Minibinder design against a DUF306 domain-containing protein

The target was a DUF306 domain-containing protein from Pseudomonadota.

Target sequence: MAAAPDPAVLGAWRIEQARSEPLLDRSAARVDFGPDGQLAGNGSCNTLRGRYTLSGNTLKIGPIVTTRMACATPTMEQEDRVLTALERAATARVPPHGFLTLADADGAVLLRASRIGAKP

Starting minibinder: RHWADANFSPEEIREAMRIVRASYGERVARELIEMLREVGELIVRFPSGSGVAIRREEIPLLLQ

The two are predicted to dock like this:
Amino acid sequence: MAAAPDPAVLGAWRIEQARSEPLLDRSAARVDFGPDGQLAGNGSCNTLRGRYTLSGNTLKIGPIVTTRMACATPTMEQEDRVLTALERAATARVPPHGFLTLADADGAVLLRASRIGAKP
Amino acid sequence: RHWADANFSPEEIREAMRIVRASYGERVARELIEMLREVGELIVRFPSGSGVAIRREEIPLLLQ
């Protein structure tokens, strides 16, 4: 059973923070929430793919599949924070004029991202 | 990401793909197998925080 994605969450997002850490400058980290429940992007080093459902603000991301390239240690540590944030995400919000915010079930912020390009 | 460096049994690999199929359906599973053929190795990460590494050589296990 799939829920329709919230239009505000759709599209591509540059990840700015994961698990309380700002990402390194010129990071490749991004996620794209597709209209048919596809999740795609890059965790900093590796391409990622997955699926999600969003009902109201309740976000569920299923298994995430990535490639297994090696990058510098700080980049790999950052990628682990990004992937862990996606794995734990339970809510998604996009306030007016704000960043995408993913939070865990307790409301703790896991990830913040800025929109890439125009809202779809 | 300690588990990502481990070798995995055929049973663990089949179970990971069963979960992917149950979660996303057969079409997505085939797309992932095609990506695996192309790139040679994929990591499947589960919401629990565990995961499995799957290599191109293990594709026959995914087709069972």

Every structure and effect on binding below was computed, so each is at best a reasonable guess and none is a measurement.

In the first trial, A4K+Y24R, predicted binding suffered. Binder position 4, in a loop, kept its backbone hydrogen bond to target R68. In the binder's first helix, Y24 had lain against target G50, R51, G62 and P63 and hydrogen-bonded to the backbone of R51 and P63, whereas arginine touched only R51. A positive charge may have been unwelcome beside target R49 and R51, though neither swap was tested alone.

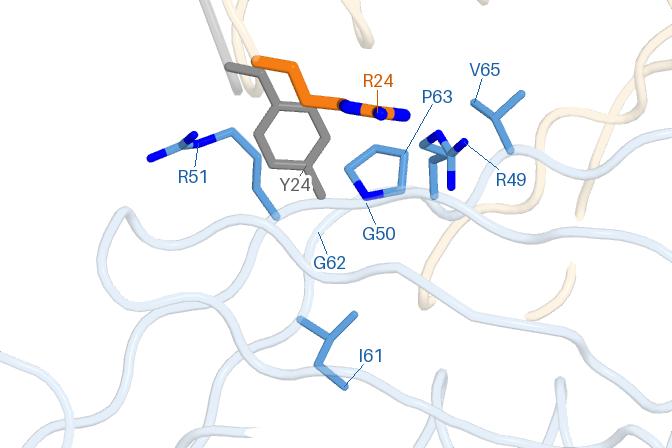
Y24R near target R49, R51 and P63, with the old side chain in gray, the new one in orange and target residues in blue. Throughout, dashed lines are the polar contacts of just the one model drawn; the text counts only contacts that most of the models share.

The next mutant was V44Y; its modelled binding was greatly diminished. V44, on the binder's first strand, had rested against target V65, and with tyrosine the binder could not be placed reliably. The ring was probably too large for the space where the binder and target strands paired.

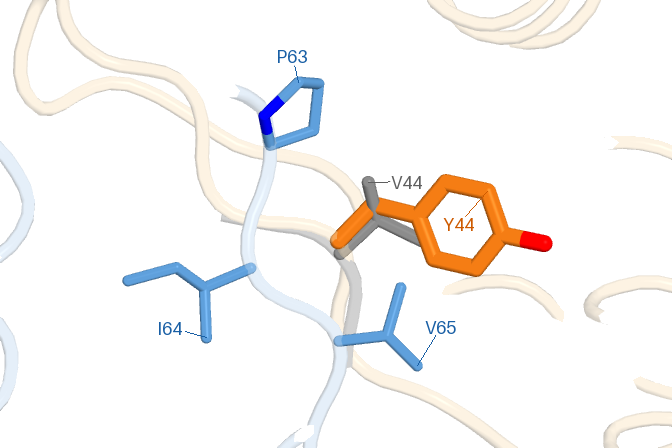
V44Y beside target P63, I64 and V65.

As far as predicted binding went, E41M+G49P was detrimental. On the binder's first strand, methionine still touched target R68 but could not replace the glutamate's salt bridge, and binder A4 lost its backbone hydrogen bond to the same arginine. Binder G49, on the second strand, had only grazed target E87, and proline made no lasting contact. Either the lost charge or a strained backbone could have been responsible.

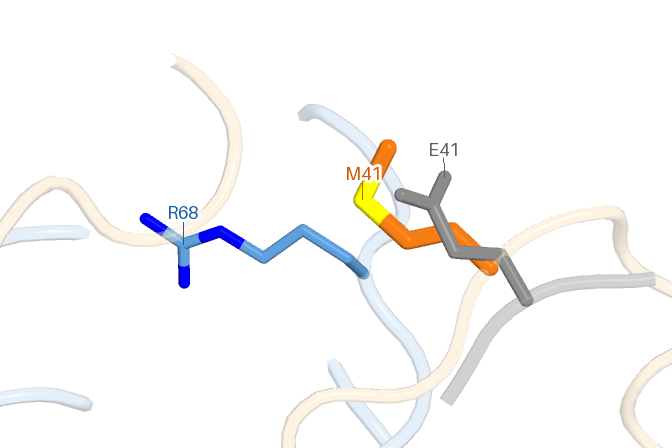
E41M beside target R68.

With A4Q+S23M, computed affinity worsened. Binder Q4 kept the backbone hydrogen bond to target R68, but M23 in the first helix gave up the serine's contact with target P63. Binder P47 also left target G62, while binder R1 gained a salt bridge to target D80. Methionine may have been too bulky to sit beside this target loop.

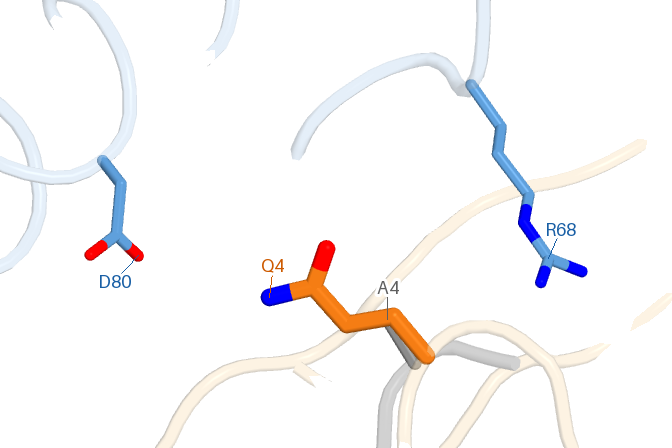
A4Q near target R68 and D80.

R45K appeared detrimental to predicted binding. On the binder's first strand, R45 had formed salt bridges with both D80 and E87 of a target helix. Lysine kept the backbone hydrogen bond to target I64, the packing against L83 and E87 and the bridge to E87, but lost D80. Arginine's longer reach and broader charged head were probably needed to span both acids.

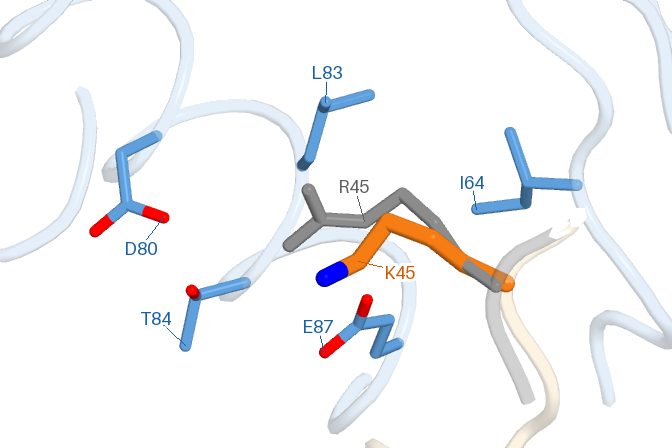
R45K among target I64, D80, L83 and E87.

Against the incumbent, still the starting design, M35I roughly tied on predicted affinity and was not kept. In the binder's second helix, methionine had brushed target V65, and isoleucine brushed target R49 instead. Neither seemed to contribute much.

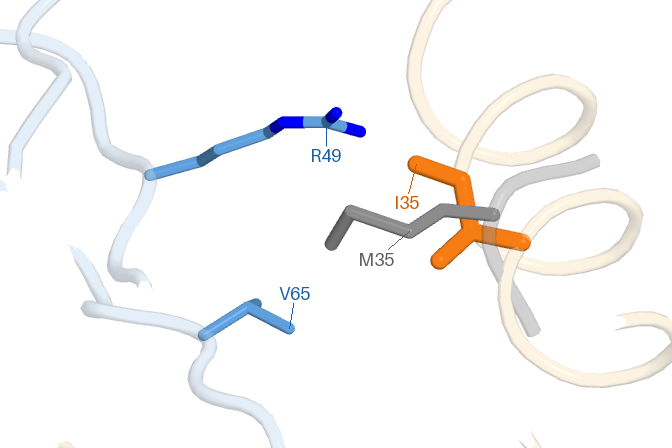
M35I near target R49 and V65.

In the case of V44L, modelled binding suffered. Leucine lay against target V65 just as valine had, so the contacts did not explain the loss. Valine's smaller size and stronger preference for strands may have mattered.

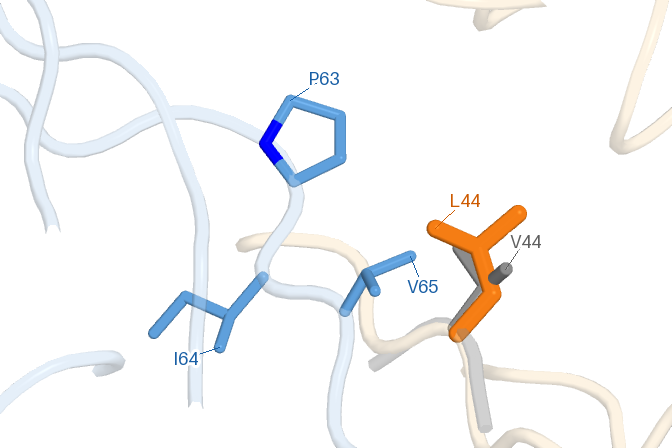
V44L beside target P63, I64 and V65.

The mutant Y24Q+A53Y had diminished predicted binding. Binder Q24 kept the hydrogen bonds and packing with target R51 and P63 but no longer covered G50 or G62. On the binder's second strand, Y53 packed against and hydrogen-bonded to target R68, which alanine had scarcely reached. The added contacts brought no net benefit, and the cost could not be assigned to either swap.

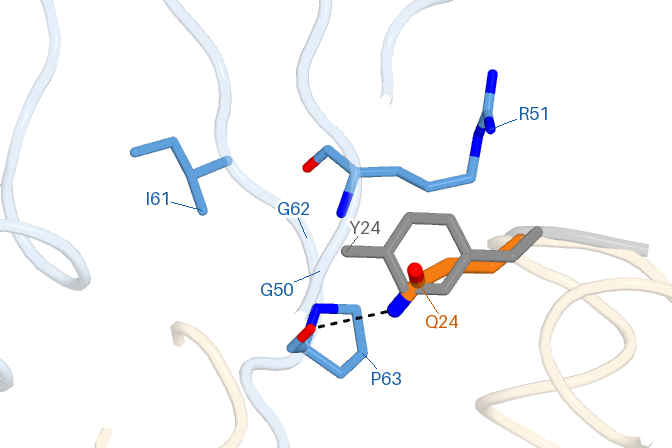
Y24Q near target G50, R51, G62 and P63.

For computed binding, Y24E+E41Y was detrimental. Binder E24 touched target R51 and P63 without the tyrosine's hydrogen bonds to their backbone. Binder Y41 stayed against target R68 but offered a hydrogen bond in place of a salt bridge, plausibly a poorer match for a charged partner.

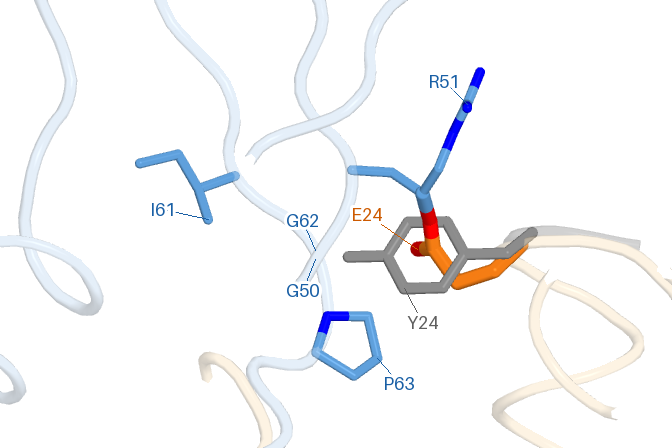
Y24E near target G50, R51, G62 and P63.

With R1E+A4L, predicted affinity was about maintained, and the incumbent stayed. At the binder's N-terminus, a salt bridge to target E79 gave way to a like charge near target D80. Binder L4 kept the backbone hydrogen bond to target R68 and added packing against it. The effects may have cancelled, or both may have been small.

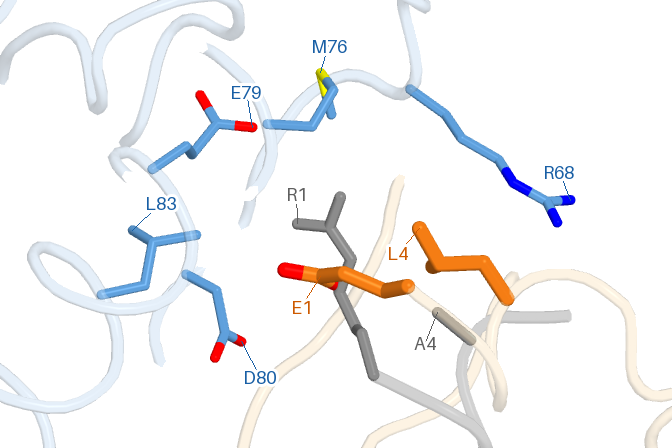
R1E+A4L near target R68, E79 and D80.

Y24E alone appeared beneficial to predicted binding and became the incumbent. Of the tyrosine's contacts, glutamate kept only the packing against target P63. Elsewhere, binder R45 gained a hydrogen bond to target T84, and binder V39 left target T67. These contacts did not readily explain the gain, but a negative charge plausibly suited the neighborhood of target R49 and R51. The result also pointed to E41Y as the harmful swap in Y24E+E41Y.

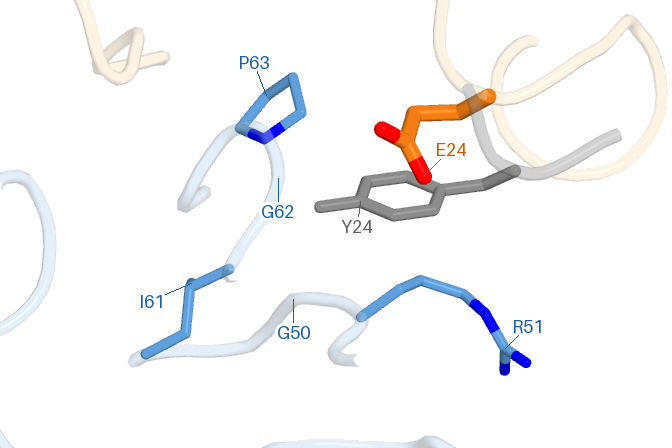
Y24E as a single swap, near target G50, R51, G62 and P63.

Against the new incumbent, I33T+E58D won on predicted affinity by a wide margin, and both swaps were carried forward. Neither binder position, in the second and third helices respectively, had a stable target contact before or after. However, binder V20 now met target V65, binder D5 formed a salt bridge to target R68 as it had in the starting design, and binder A4 traded its hydrogen bond to R68 for packing. Binder E24 left target P63, and binder M35 left target R49. The benefit was presumably indirect, through a shift in the binder's fold or seating, and could not be credited to one swap.

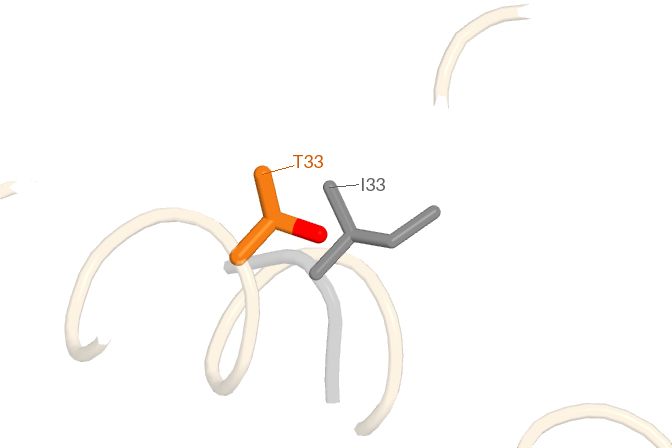
I33T, with no target residue close enough to be drawn.

On the matter of P47V, modelled binding suffered badly. In the loop after the binder's first strand, proline had sat against target G62, whereas valine only skimmed target I61 and E87. Binder V20 moved from target V65 to P63, and binder E24 lost the salt bridge it made to target R49 in the incumbent. Proline's rigid ring may have helped hold the wider interface in position.

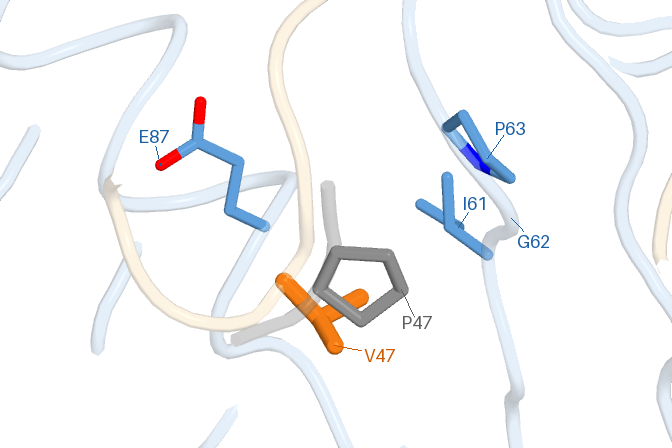
P47V near target I61, G62, P63 and E87.

Next came mutant I43K; predicted binding was sharply diminished. Binder I43 had paired its backbone with target T66 and leaned on target R68, and with lysine no dependable arrangement of the complex emerged. A positive charge next to R68, replacing a good strand former, probably disrupted the pairing.

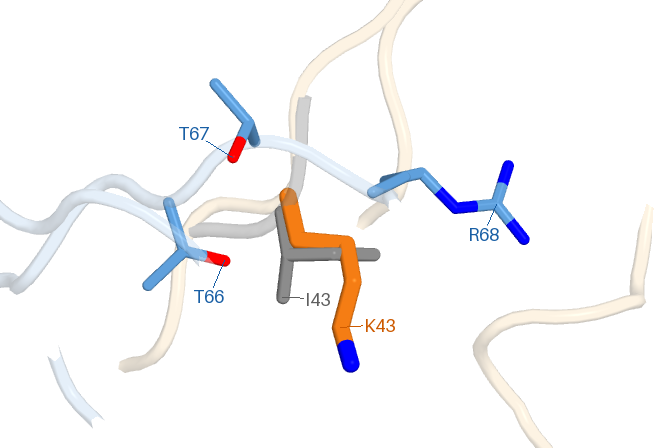
I43K beside target T66, T67 and R68.

As far as computed binding went, S23T was strongly detrimental. Binder S23 lay only lightly against target R51 and P63 in the incumbent, and threonine still grazed P63. Farther off, the salt bridge from binder E24 to target R49 disappeared, as did the packing of binder V20 on target V65. The branched side chain may have shifted the first helix.

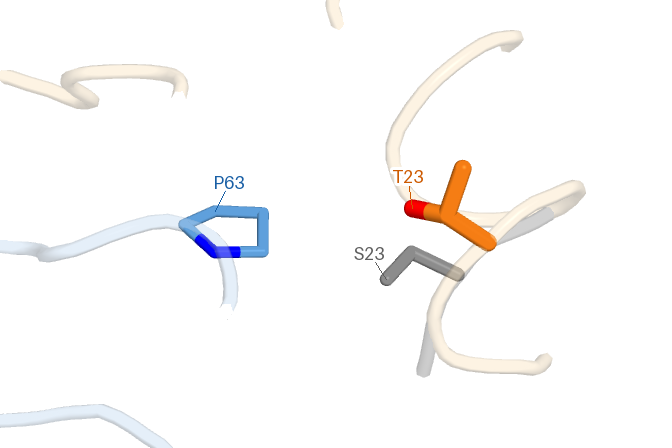
S23T near target P63, with the old binder laid onto the new pose.

V44Y was tried again, now on the incumbent, and predicted affinity worsened greatly. Although valine was by then in only slight contact with target P63, I64 and V65, tyrosine once more left the binder's placement uncertain. Light contact evidently did not mean there was room for a ring.

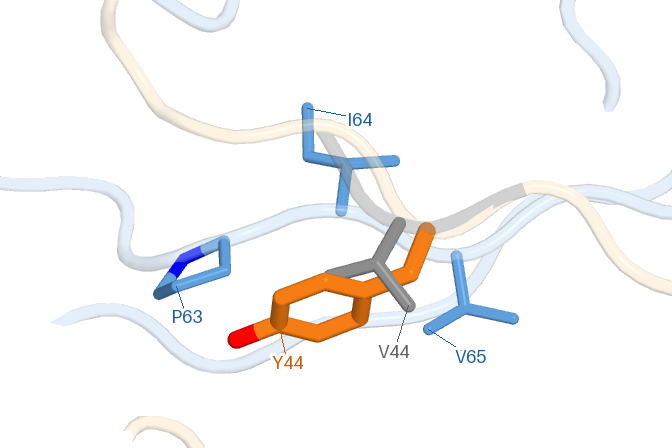
V44Y beside target P63, I64 and V65.

E24Q+I43T appeared highly detrimental to modelled binding. Binder Q24 stayed against target G50 and R51 and hydrogen-bonded to the backbone of P63, but lost the salt bridge to R49. Binder T43 kept the strand pairing and the contact with target R68 and added a hydrogen bond to target T66, while binder V20 left target V65. The new hydrogen bonds apparently could not make up for the lost charge, the smaller hydrophobic surface, or both.

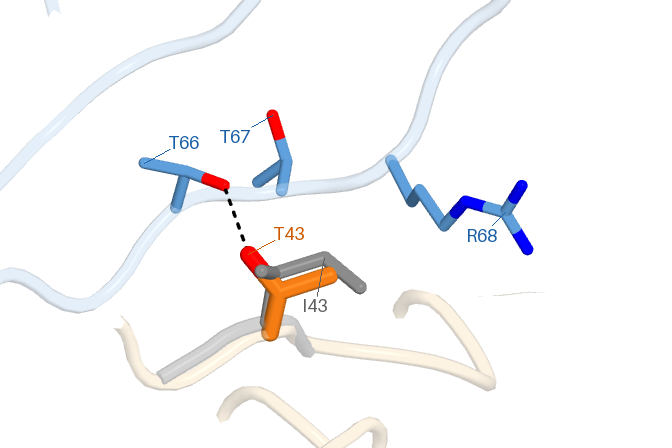
I43T beside target T66, T67 and R68.

Against the incumbent, I19T+I43M lost on predicted affinity. Position 19 in the binder's first helix hardly reached target P63 with either residue, and binder M43 kept the isoleucine's contacts with target T66 and R68. Binder A4 went back from packing against R68 to hydrogen-bonding with it. These small differences left the loss unexplained.

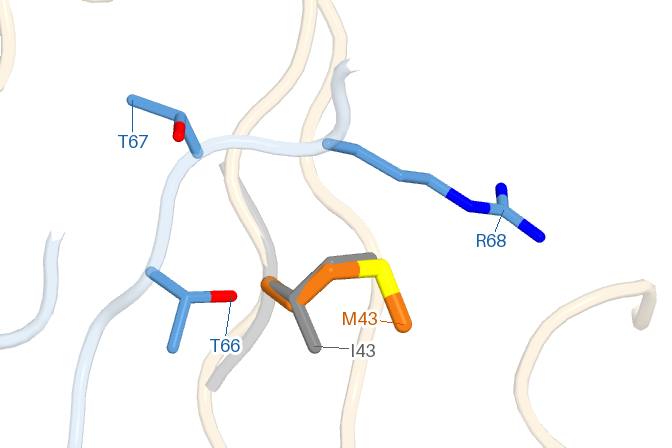
I43M beside target T66, T67 and R68.

The best design overall carried Y24E+I33T+E58D. Its interface was modelled with confidence, and it was predicted to bind far better than the start.

Final sequence: RHWADANFSPEEIREAMRIVRASEGERVARELTEMLREVGELIVRFPSGSGVAIRREDIPLLLQ

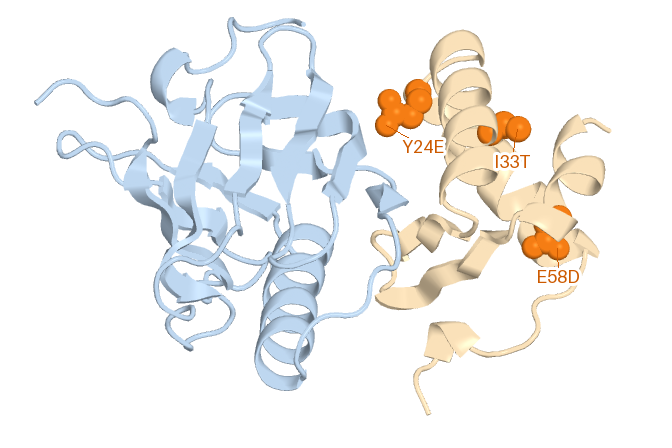
The whole final complex, with the target in pale blue, the binder in pale orange and the side chains that differ from the start as orange spheres.

Taken together, the predictions favored a binder strand paired with the target's, joining the backbones of binder I43 and R45 to target T66 and I64. Along that strand they preferred glutamate at 41 for target R68, hydrophobic, branched isoleucine at 43, compact valine at 44, and arginine at 45 to reach both target D80 and E87. Binder L32, L42 and F46, which were never varied, joined V20 in covering target P63, V65 and T67, and binder D5 gave target R68 another acidic partner.

Around the strand, the predictions favored an acid at binder position 24 facing target R49, a small serine at 23 and proline at 47 against target G62, along with the binder pair T33 and D58 away from the interface. They disfavored larger side chains at binder positions 23 and 44, positive charge next to the target's arginines, and swaps that gave up the salt bridges at binder positions 24, 41 or 45, even where a hydrogen bond was gained in exchange.